Edits to a nanobody designed against immunity protein Imm1

The target is immunity protein Imm1 from Kribbella solani.

Target sequence: MTFTISAYFGSDGYEMPVETEAGVSNFIAHLLAEAKKDADNNLAALYINERPKNERGLPDHEIRVGINPKLSAAALGFTDVDGSFYAQGKRDGDADVPYFSEGHDESFPPDSVVTVELIRKAIMEMLTTGKRATDVNWKSVY

Starting nanobody, numbered sequentially along the chain: QVQLVETGGGLVQPGGSLRLSCTASGFTSKFATMTWYRQAPGKQRELVAVIAVAIGIANYTDSVRGRFTISRDNTKNMVYLQMNSLKPEDTAVYYCNVGRSSSWGQGTQVTVSS

Structure prediction before any mutation:
């Protein structure tokens, strides 16, 4: 892997390094374990560390991963200057699919339900390329 | 739970400007998405602008790009929408939101008319 990822959970500032295949598995297991303990803490933000910072010294992108075991749902998002995108997957009715980060819900479109395996593969690709994963059918969130 | 209060709407002539404000409280996430939506009579609520807080990147619907600017004041937990070059088609009730949340404020009316 030529790139590294930092993962963040909720508001607590806890950082998990995601640098290897085992690191990806650990991230997914951790997010799932948190989601099972507290349904209001099942959304993470991830950043590829080696990408250039924008003019404000902030990341130029944001990856979002949600796992909602109660709804048997998971989601993958990517935001950059081009927009906010989600990985198109299975439709779960007509309602948005909710994920939670302490103090608010953040929802994905009804056709956003993907597998954890799709999420794992996408993160592995991004660890290799430093770019938004290409083996994903991306749609605009908004 | 998230609480949202929108202010700053009013009556303005075409080509004019308005600045909307949103106080958003009751959330602590550092990577929240903050948004403005609008709803014209007889139409569905539609996205206007979004800002990803952790990266400071804003995105806009095509009809407002280049005319509207979303911004945030982290010290006051406030979100703004600067609306320039206003058109009659921008007439709507404007709502702010956090992350496609199901919680909504009352909105603020913007009317663009000669």
């Amino acid at each position: 892997m030529t790139f590294t990822i930092s993962a963040y959970f909720g508001s607590d500032g806890y950082e998990m390094p995601v640098e290897t295949e085992a690191g990806v598995s650990n991230f997914i297991a951790h997010l799932l374990a948190e989601a099972k303990k507290d349904a209001d803490n099942n959304l993470a933000a991830l950043y590829i560390n080696e990408r250039p910072k924008n003019e404000r010294g902030l990341p130029d992108h944001e990856i979002r991963v949600g796992i909602n075991p109660k709804l048997s749902a998971a989601a993958l998002g990517f935001t950059d200057v081009d927009g906010s995108f989600y990985a198109q997957g299975k439709r779960d009715g007509d309602a948005d699919v909710p994920y939670f980060s302490e103090g608010h819900d953040e929802s994905f479109p009804p056709d956003s339900v993907v597998t954890v395996e799709l999420i794992r593969k996408a993160i592995m690709e991004m660890l290799t390329t430093g770019k938004r994963a290409t083996d994903v059918n991306w749609k605009s969130v908004y | 739970q998230v609480q949202l209060v929108e202010t700053g709407g009013g009556l303005v002539q075409p080509g004019g400007s308005l600045r909307l404000s949103c106080t958003a409280s009751g959330f602590t996430s550092k990577f929240a998405t903050m948004t403005w939506y609008r709803q014209a009579p007889g139409k569905q609520r539609e996205l206007v602008a979004v800002i990803a807080v952790a990266i400071g990147i804003a995105n806009y619907t095509d009809s407002v790009r280049g005319r509207f600017t979303i911004s945030r004041d982290n010290t006051k937990n406030m979100v703004y929408l600067q609306m320039n070059s206003l058109k009659p088609e921008d007439t709507a009730v404007y709502y702010c939101n956090v992350g496609r949340s199901s919680s909504w404020g009352q909105g603020t009316q913007v009317t663009v008319s000669s």

All structures and effects on binding described here are computed predictions, not measurements.

The first variant, F31H in CDR1, is about as likely to bind as the starting design, by the model. Binder Phe31 lies against target Tyr8, Leu43, Ala44, Ala45 and Ser101. Histidine keeps Tyr8, Ala45 and a backbone hydrogen bond to target Arg64, and adds a hydrogen bond to target Tyr47, which may offset the reduced packing. The starting design remains the parent, the best design so far and the one on which edits are made.

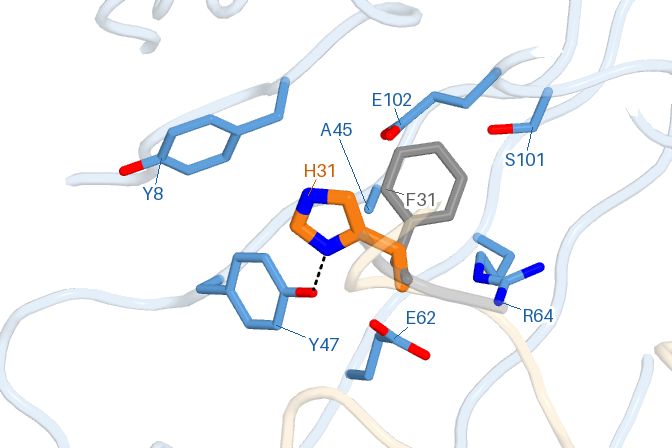
F31H, with the old side chain in gray, the new one in orange, and target residues including Tyr8, Ala45 and Tyr47 in blue. These views use one predicted model apiece and draw its polar contacts as dashes; the discussion ignores those that don't recur across predictions.

A32G, at the next CDR1 position, gives a predicted gain. Alanine only grazes the target, whereas the glycine backbone hydrogen-bonds to target Arg64, which loses its bonds to binder Phe31 and Thr33. In CDR3, binder Gly99 gains a main-chain hydrogen bond with target Ser107. The benefit may come from a small resettling of the loops. A32G is carried forward.

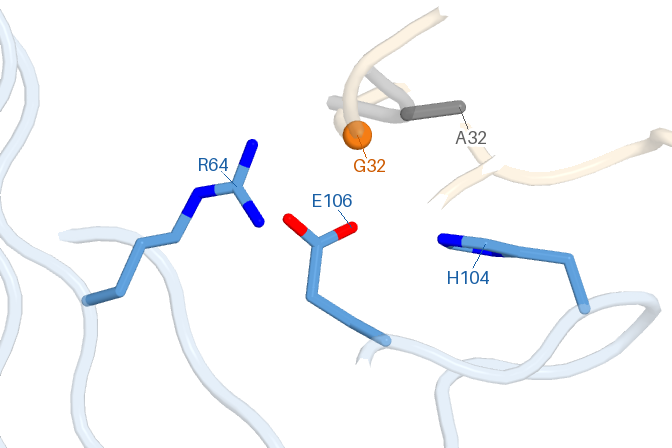
A32G beside target Arg64, His104 and Glu106.

G32E+R100K is expected to reduce affinity greatly. In the parent, Gly32 bonds to target Arg64, while Arg100 in CDR3 forms a salt bridge with target Asp96 and hydrogen bonds to the backbone of target Ser107 and Val141. The variant cannot be placed reliably on the target, so no new contacts can be read, and this result does not separate the two edits.

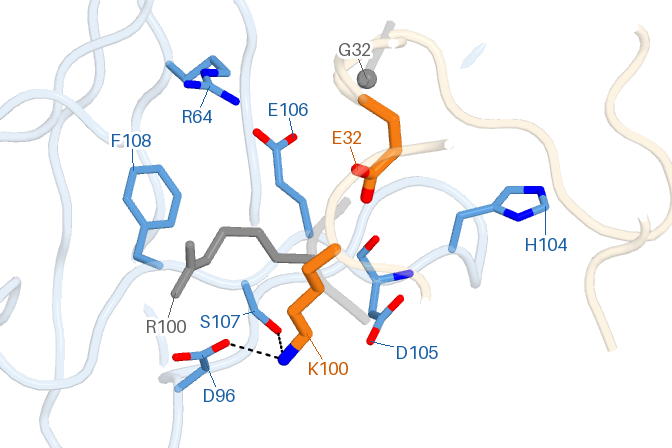
G32E+R100K with target residues including Arg64, Asp96 and Ser107.

A large predicted loss follows I55N in CDR2. Isoleucine rests on target Pro59, His61 and Glu62. Asparagine still packs against Pro59 and hydrogen-bonds to the backbone of Pro59 and His61, but the remaining packing disappears, as do bonds from binder Gly32 and Thr33. The new polar contacts apparently do not repay the loss of a buried hydrophobic side chain.

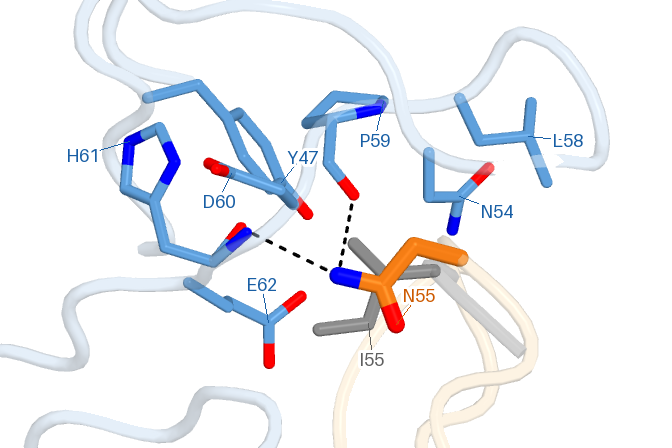
I55N near target Asn54, Pro59, His61 and Glu62.

With V50L, also in CDR2, the nanobody is more likely to bind, by the model. Valine touches target Tyr142; leucine instead reaches target Ser84 and bonds to Tyr142 through its backbone. Binder Leu47, Ile55 and Asn59 gain contacts with target Val141, Tyr47 and Ser84, respectively. The longer side chain may seat this face better, outweighing hydrogen bonds lost at binder Gly32, Thr33 and Arg100. The parent now carries A32G+V50L.

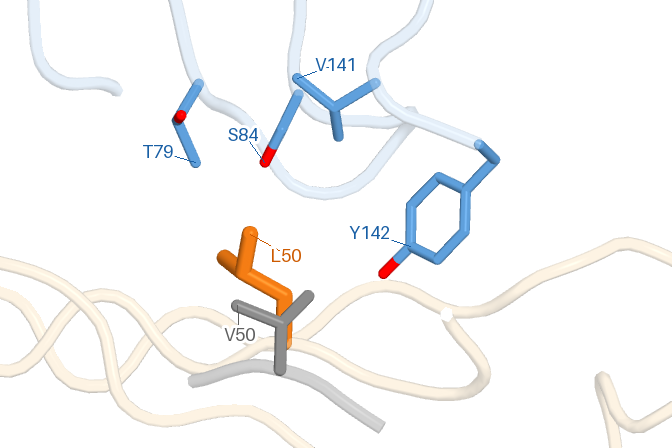
V50L among target Thr79, Ser84, Val141 and Tyr142.

N59K in CDR2 is expected to reduce affinity sharply. Binder Asn59 is the hub of a hydrogen-bond network involving target Ser84 and Tyr142 and the backbone of target Asp80 and Gly83. Lysine exchanges all of this for a bond to the backbone of target Val81. A short amide both donates and accepts hydrogen bonds, and a long side chain that only donates probably cannot replace it here.

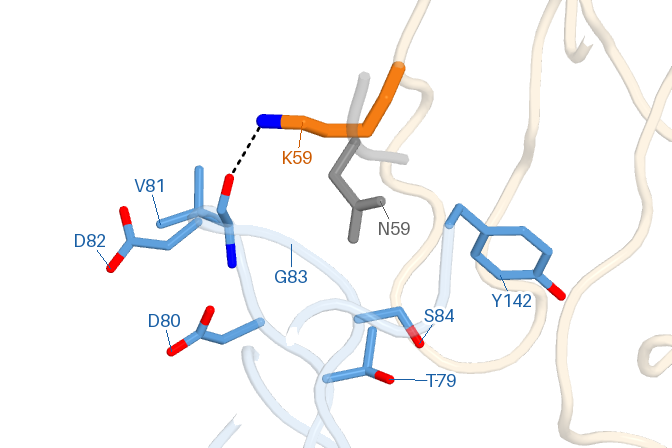
N59K with target Asp80, Val81, Gly83, Ser84 and Tyr142.

F31W+I55L makes the design much less likely to bind, by the model. Tryptophan keeps much of the phenylalanine's packing and reaches target Arg64, but leaves target Phe9 and Gly10. Leucine gives up the isoleucine's contact with target Tyr47 and picks up Asp60 and Thr79. Binder Leu50 and Asn59 also lose hydrogen bonds. Both edits preserve hydrophobic character, so altered shape is a plausible cause, though neither can be singled out.

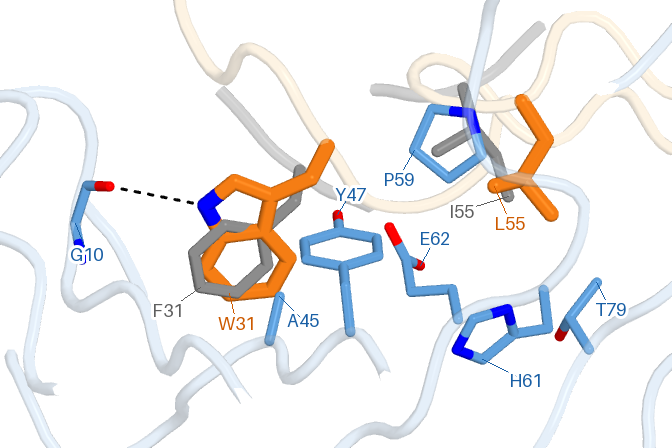
F31W+I55L against target residues including Gly10, Ala45, Tyr47 and His61.

The CDR1 pair F27H+F31S yields a predicted loss. Histidine at binder position 27 leans on target His104, as phenylalanine does. Serine at position 31, however, hardly reaches the target, where Phe31 covers Phe9, Gly10, Leu43 to Ala45 and Ser101. Binder Asn59 loses some hydrogen bonds too. The vacated patch seems the likelier cause, although this variant alone cannot establish that.

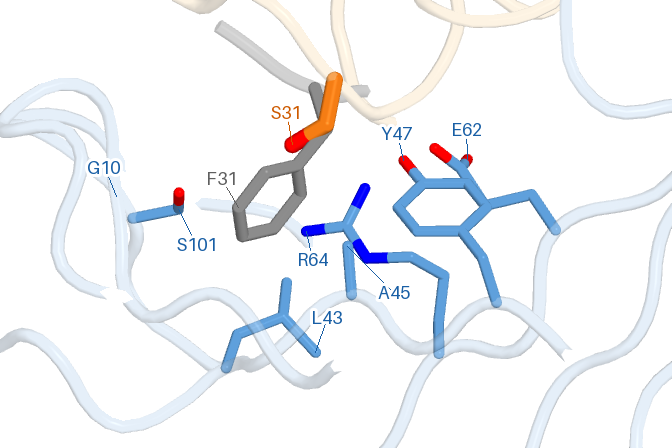
F31S near target Leu43, Ala45, Tyr47 and Arg64.

For F31R+R100Y, the predicted loss is large. Arg31 touches target Tyr8 and makes a backbone bond to target Arg64, but abandons the patch that phenylalanine covers. Tyr100 moves to target Asp105, forfeiting the arginine's salt bridge with Asp96 and its packing along Ser107 to Pro109. Placing a charge at a largely nonpolar site and removing one from an acidic site could both contribute.

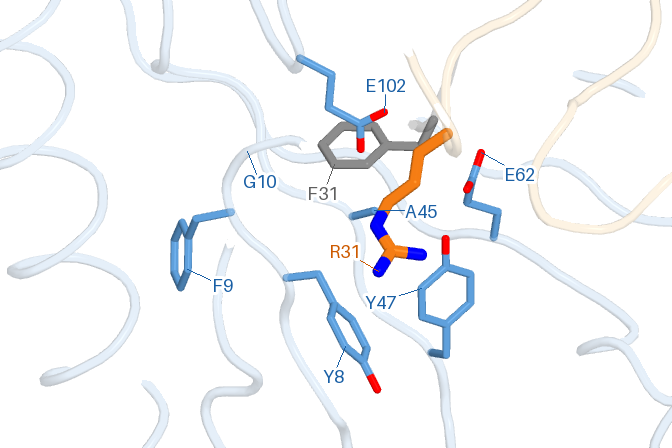
F31R near target Tyr8, Phe9, Gly10 and Ala45.

G32Y leaves expected affinity essentially unchanged. Like glycine in the current parent, tyrosine only brushes target Arg64 and Glu106. Nearby, binder Phe31 regains its backbone bond to Arg64, while binder Asn59 loses bonds to the target backbone. Position 32 evidently has room for a large residue, so small size alone is unlikely to explain the earlier result with A32G. The parent keeps glycine.

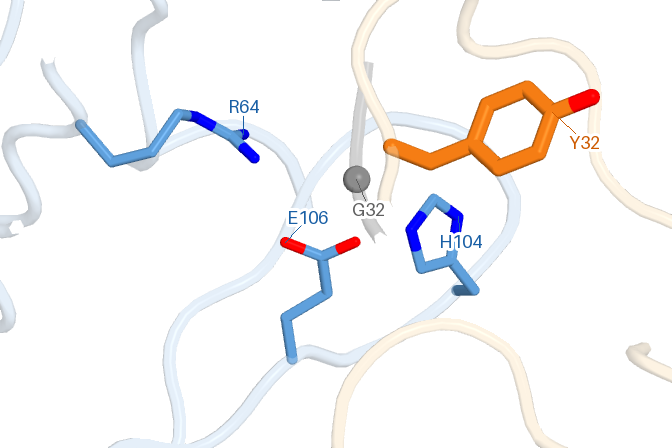
G32Y beside target Arg64, His104 and Glu106.

F27H on its own brings neither a predicted gain nor a predicted loss, and it is not retained. The contact with target His104 becomes marginal, and the rest of the interface is undisturbed. Because the parent is the same as for F27H+F31S, this result points to F31S as the costly edit in that pair.

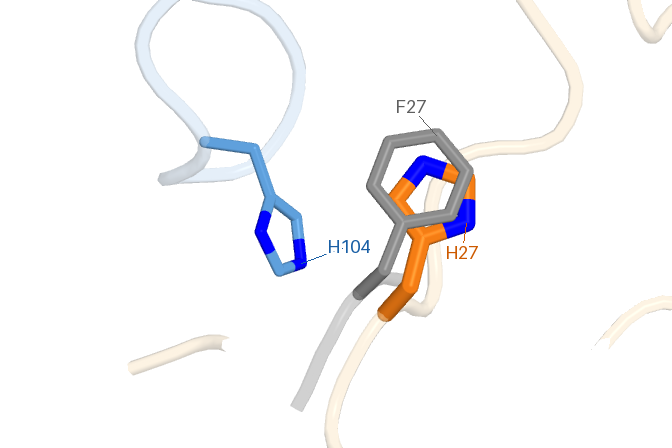
F27H next to target His104.

S101T, in the binder's CDR3, is expected to reduce affinity. Serine and threonine both make only glancing contact with target Asp105, and no other interaction changes. The contacts do not explain this result.

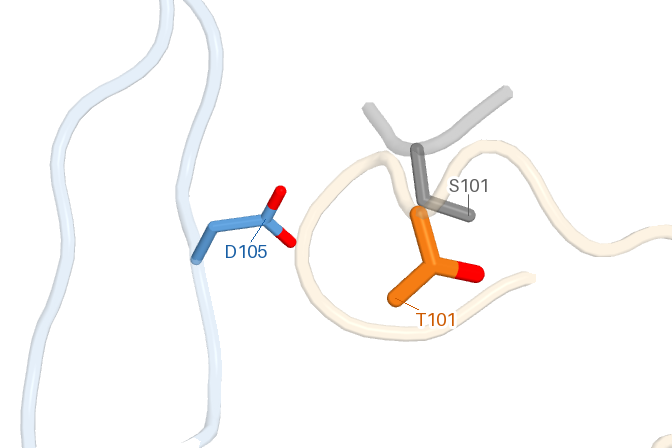
S101T next to target Asp105.

By the model, the CDR2 variant I57F is far less likely to bind. Isoleucine fits against target Asp60, Asp80 and Val81, whereas phenylalanine loses Asp60. Binder Ile55 also parts from target Tyr47, and binder Asn59 loses its bonds to the backbone of target Asp80 and Gly83. The rigid, bulkier ring may displace the loop and so disturb its neighbours on both sides.

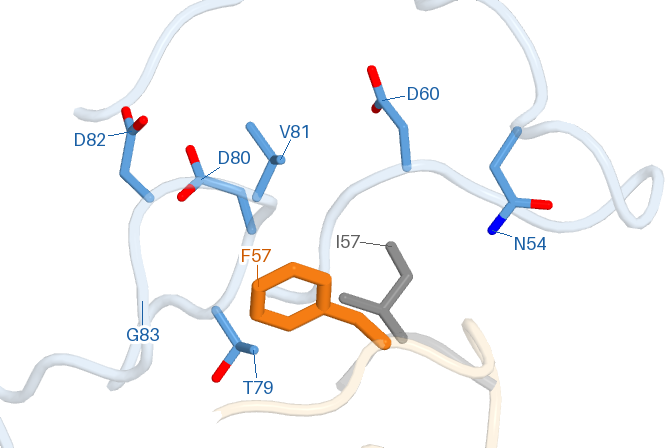
I57F with target residues including Asp60, Asp80 and Val81.

R100K alone produces a large predicted loss. Lysine preserves the salt bridge to target Asp96 and adds a backbone bond to target Ser107, but lacks the arginine's packing along Ser107, Phe108 and Pro109. The main-chain bond between binder Gly99 and Ser107 also breaks. Positive charge therefore seems insufficient without the reach and flat surface of the guanidinium group. This edit could account for the result of G32E+R100K, although the effect of G32E remains unknown.

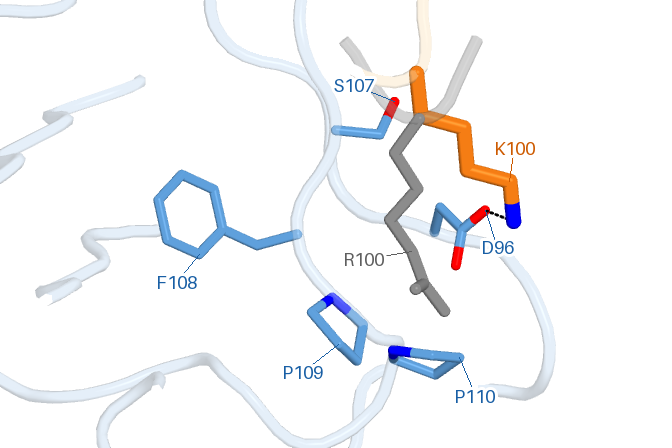
R100K with target Asp96, Ser107, Phe108 and Pro109.

With T33Y in CDR1, the design is about as likely to bind as the parent, by the model. Threonine sits at the edge of contact with target Arg64 and Glu106. Tyrosine extends to target Thr79, packing against it and forming a hydrogen bond, while binder Leu50 loses contact with target Ser84. These changes may cancel, and the edit is not carried forward.

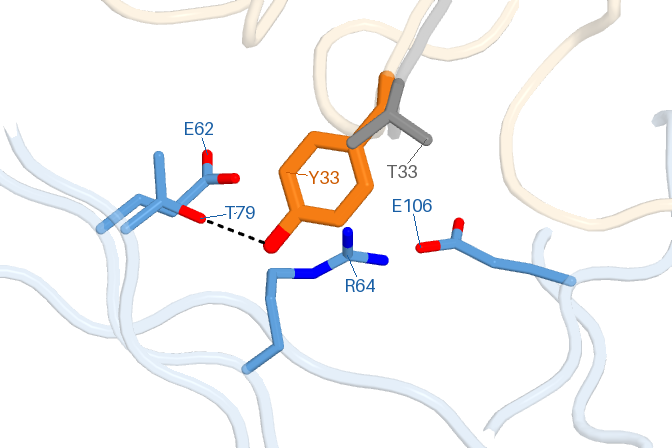
T33Y among target Glu62, Arg64, Thr79 and Glu106.

K30R+G56E, spanning CDR1 and CDR2, is expected to enhance affinity. Lys30 simply rests against target Glu102, whereas arginine forms a salt bridge with it and hydrogen-bonds to the backbone of target Gly10 and Asp12. Binder Gly56 makes a backbone bond to target Arg56; glutamate replaces this with a salt bridge and also contacts target Leu58. Binder Thr28 gains hydrogen bonds to target His104 as binder Phe27 leaves it. Each edit pairs with an opposite charge, which plausibly helps, but their separate contributions are unknown. Both join the parent.

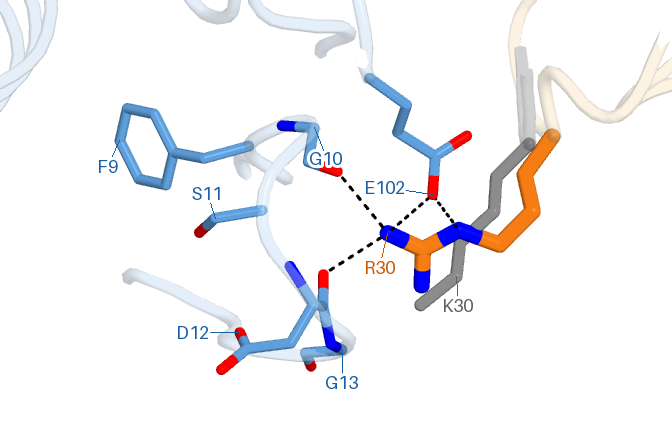
K30R near target Gly10, Asp12 and Glu102.

Repeated on this parent, R100K again gives a large predicted loss. Lysine contacts only target Ser107, losing the Asp96 salt bridge as well as the packing against Phe108 and Pro109. Since the substitution fares poorly whether or not the salt bridge survives, the arginine's broader fit probably matters in addition to its charge.

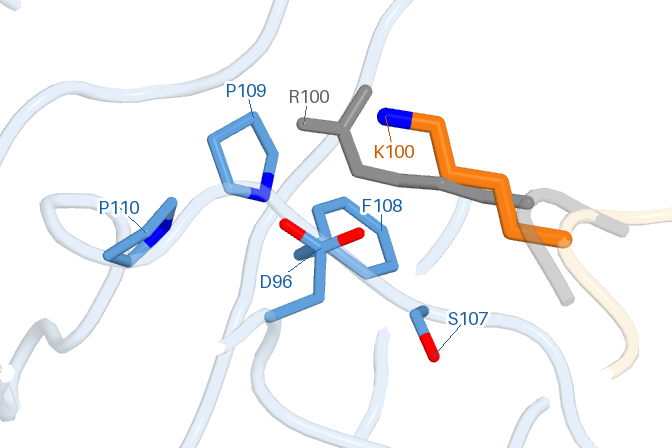
R100K beside target Asp96 and Ser107 to Pro110.

The best design overall carries K30R+A32G+V50L+G56E. It is far more likely to bind than the starting nanobody, by the model, and its interface is predicted with confidence.

Final sequence: QVQLVETGGGLVQPGGSLRLSCTASGFTSRFGTMTWYRQAPGKQRELVALIAVAIEIANYTDSVRGRFTISRDNTKNMVYLQMNSLKPEDTAVYYCNVGRSSSWGQGTQVTVSS

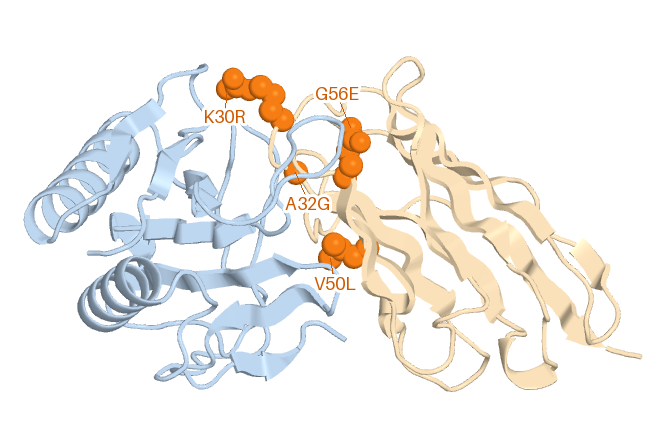
The final complex, with the target in pale blue, the binder in pale orange and the side chains that differ from the start as orange spheres.

Against Imm1, the predictions favor an interface carried by binder positions 31, 55, 57, 59 and 100. Position 100 calls for arginine, which pairs with target Asp96 while lying along Ser107 to Pro109. Position 59 suits asparagine, a compact hydrogen-bonding partner for target Asp80, Gly83, Ser84 and Tyr142. Positions 55 and 57 favor the branched, hydrophobic isoleucine, the first against target Tyr47, Pro59, His61 and Glu62, and the second against target Asp60, Asp80 and Val81. Position 31 appears to need a medium-sized ring near target Tyr8 and Ala45, with phenylalanine and histidine faring alike.

Around this core, the predicted gains come from leucine at binder position 50, glycine in place of alanine at 32, and the combination of Arg30 and Glu56, which face target Glu102 and Arg56. Histidine at binder position 27 and tyrosine at 32 or 33 are tolerated without benefit.

The predictions argue against lysine at binder position 59 or 100, asparagine at 55, phenylalanine at 57 and threonine at 101. Serine at 31 is probably unfavorable, while tryptophan or arginine at 31, glutamate at 32, leucine at 55 and tyrosine at 100 are suspect only as members of unfavorable pairs. At the core positions, preserving charge or hydrophobicity does not appear to be enough: the favored side chains also match the local shape of the target and leave their neighbours' contacts intact.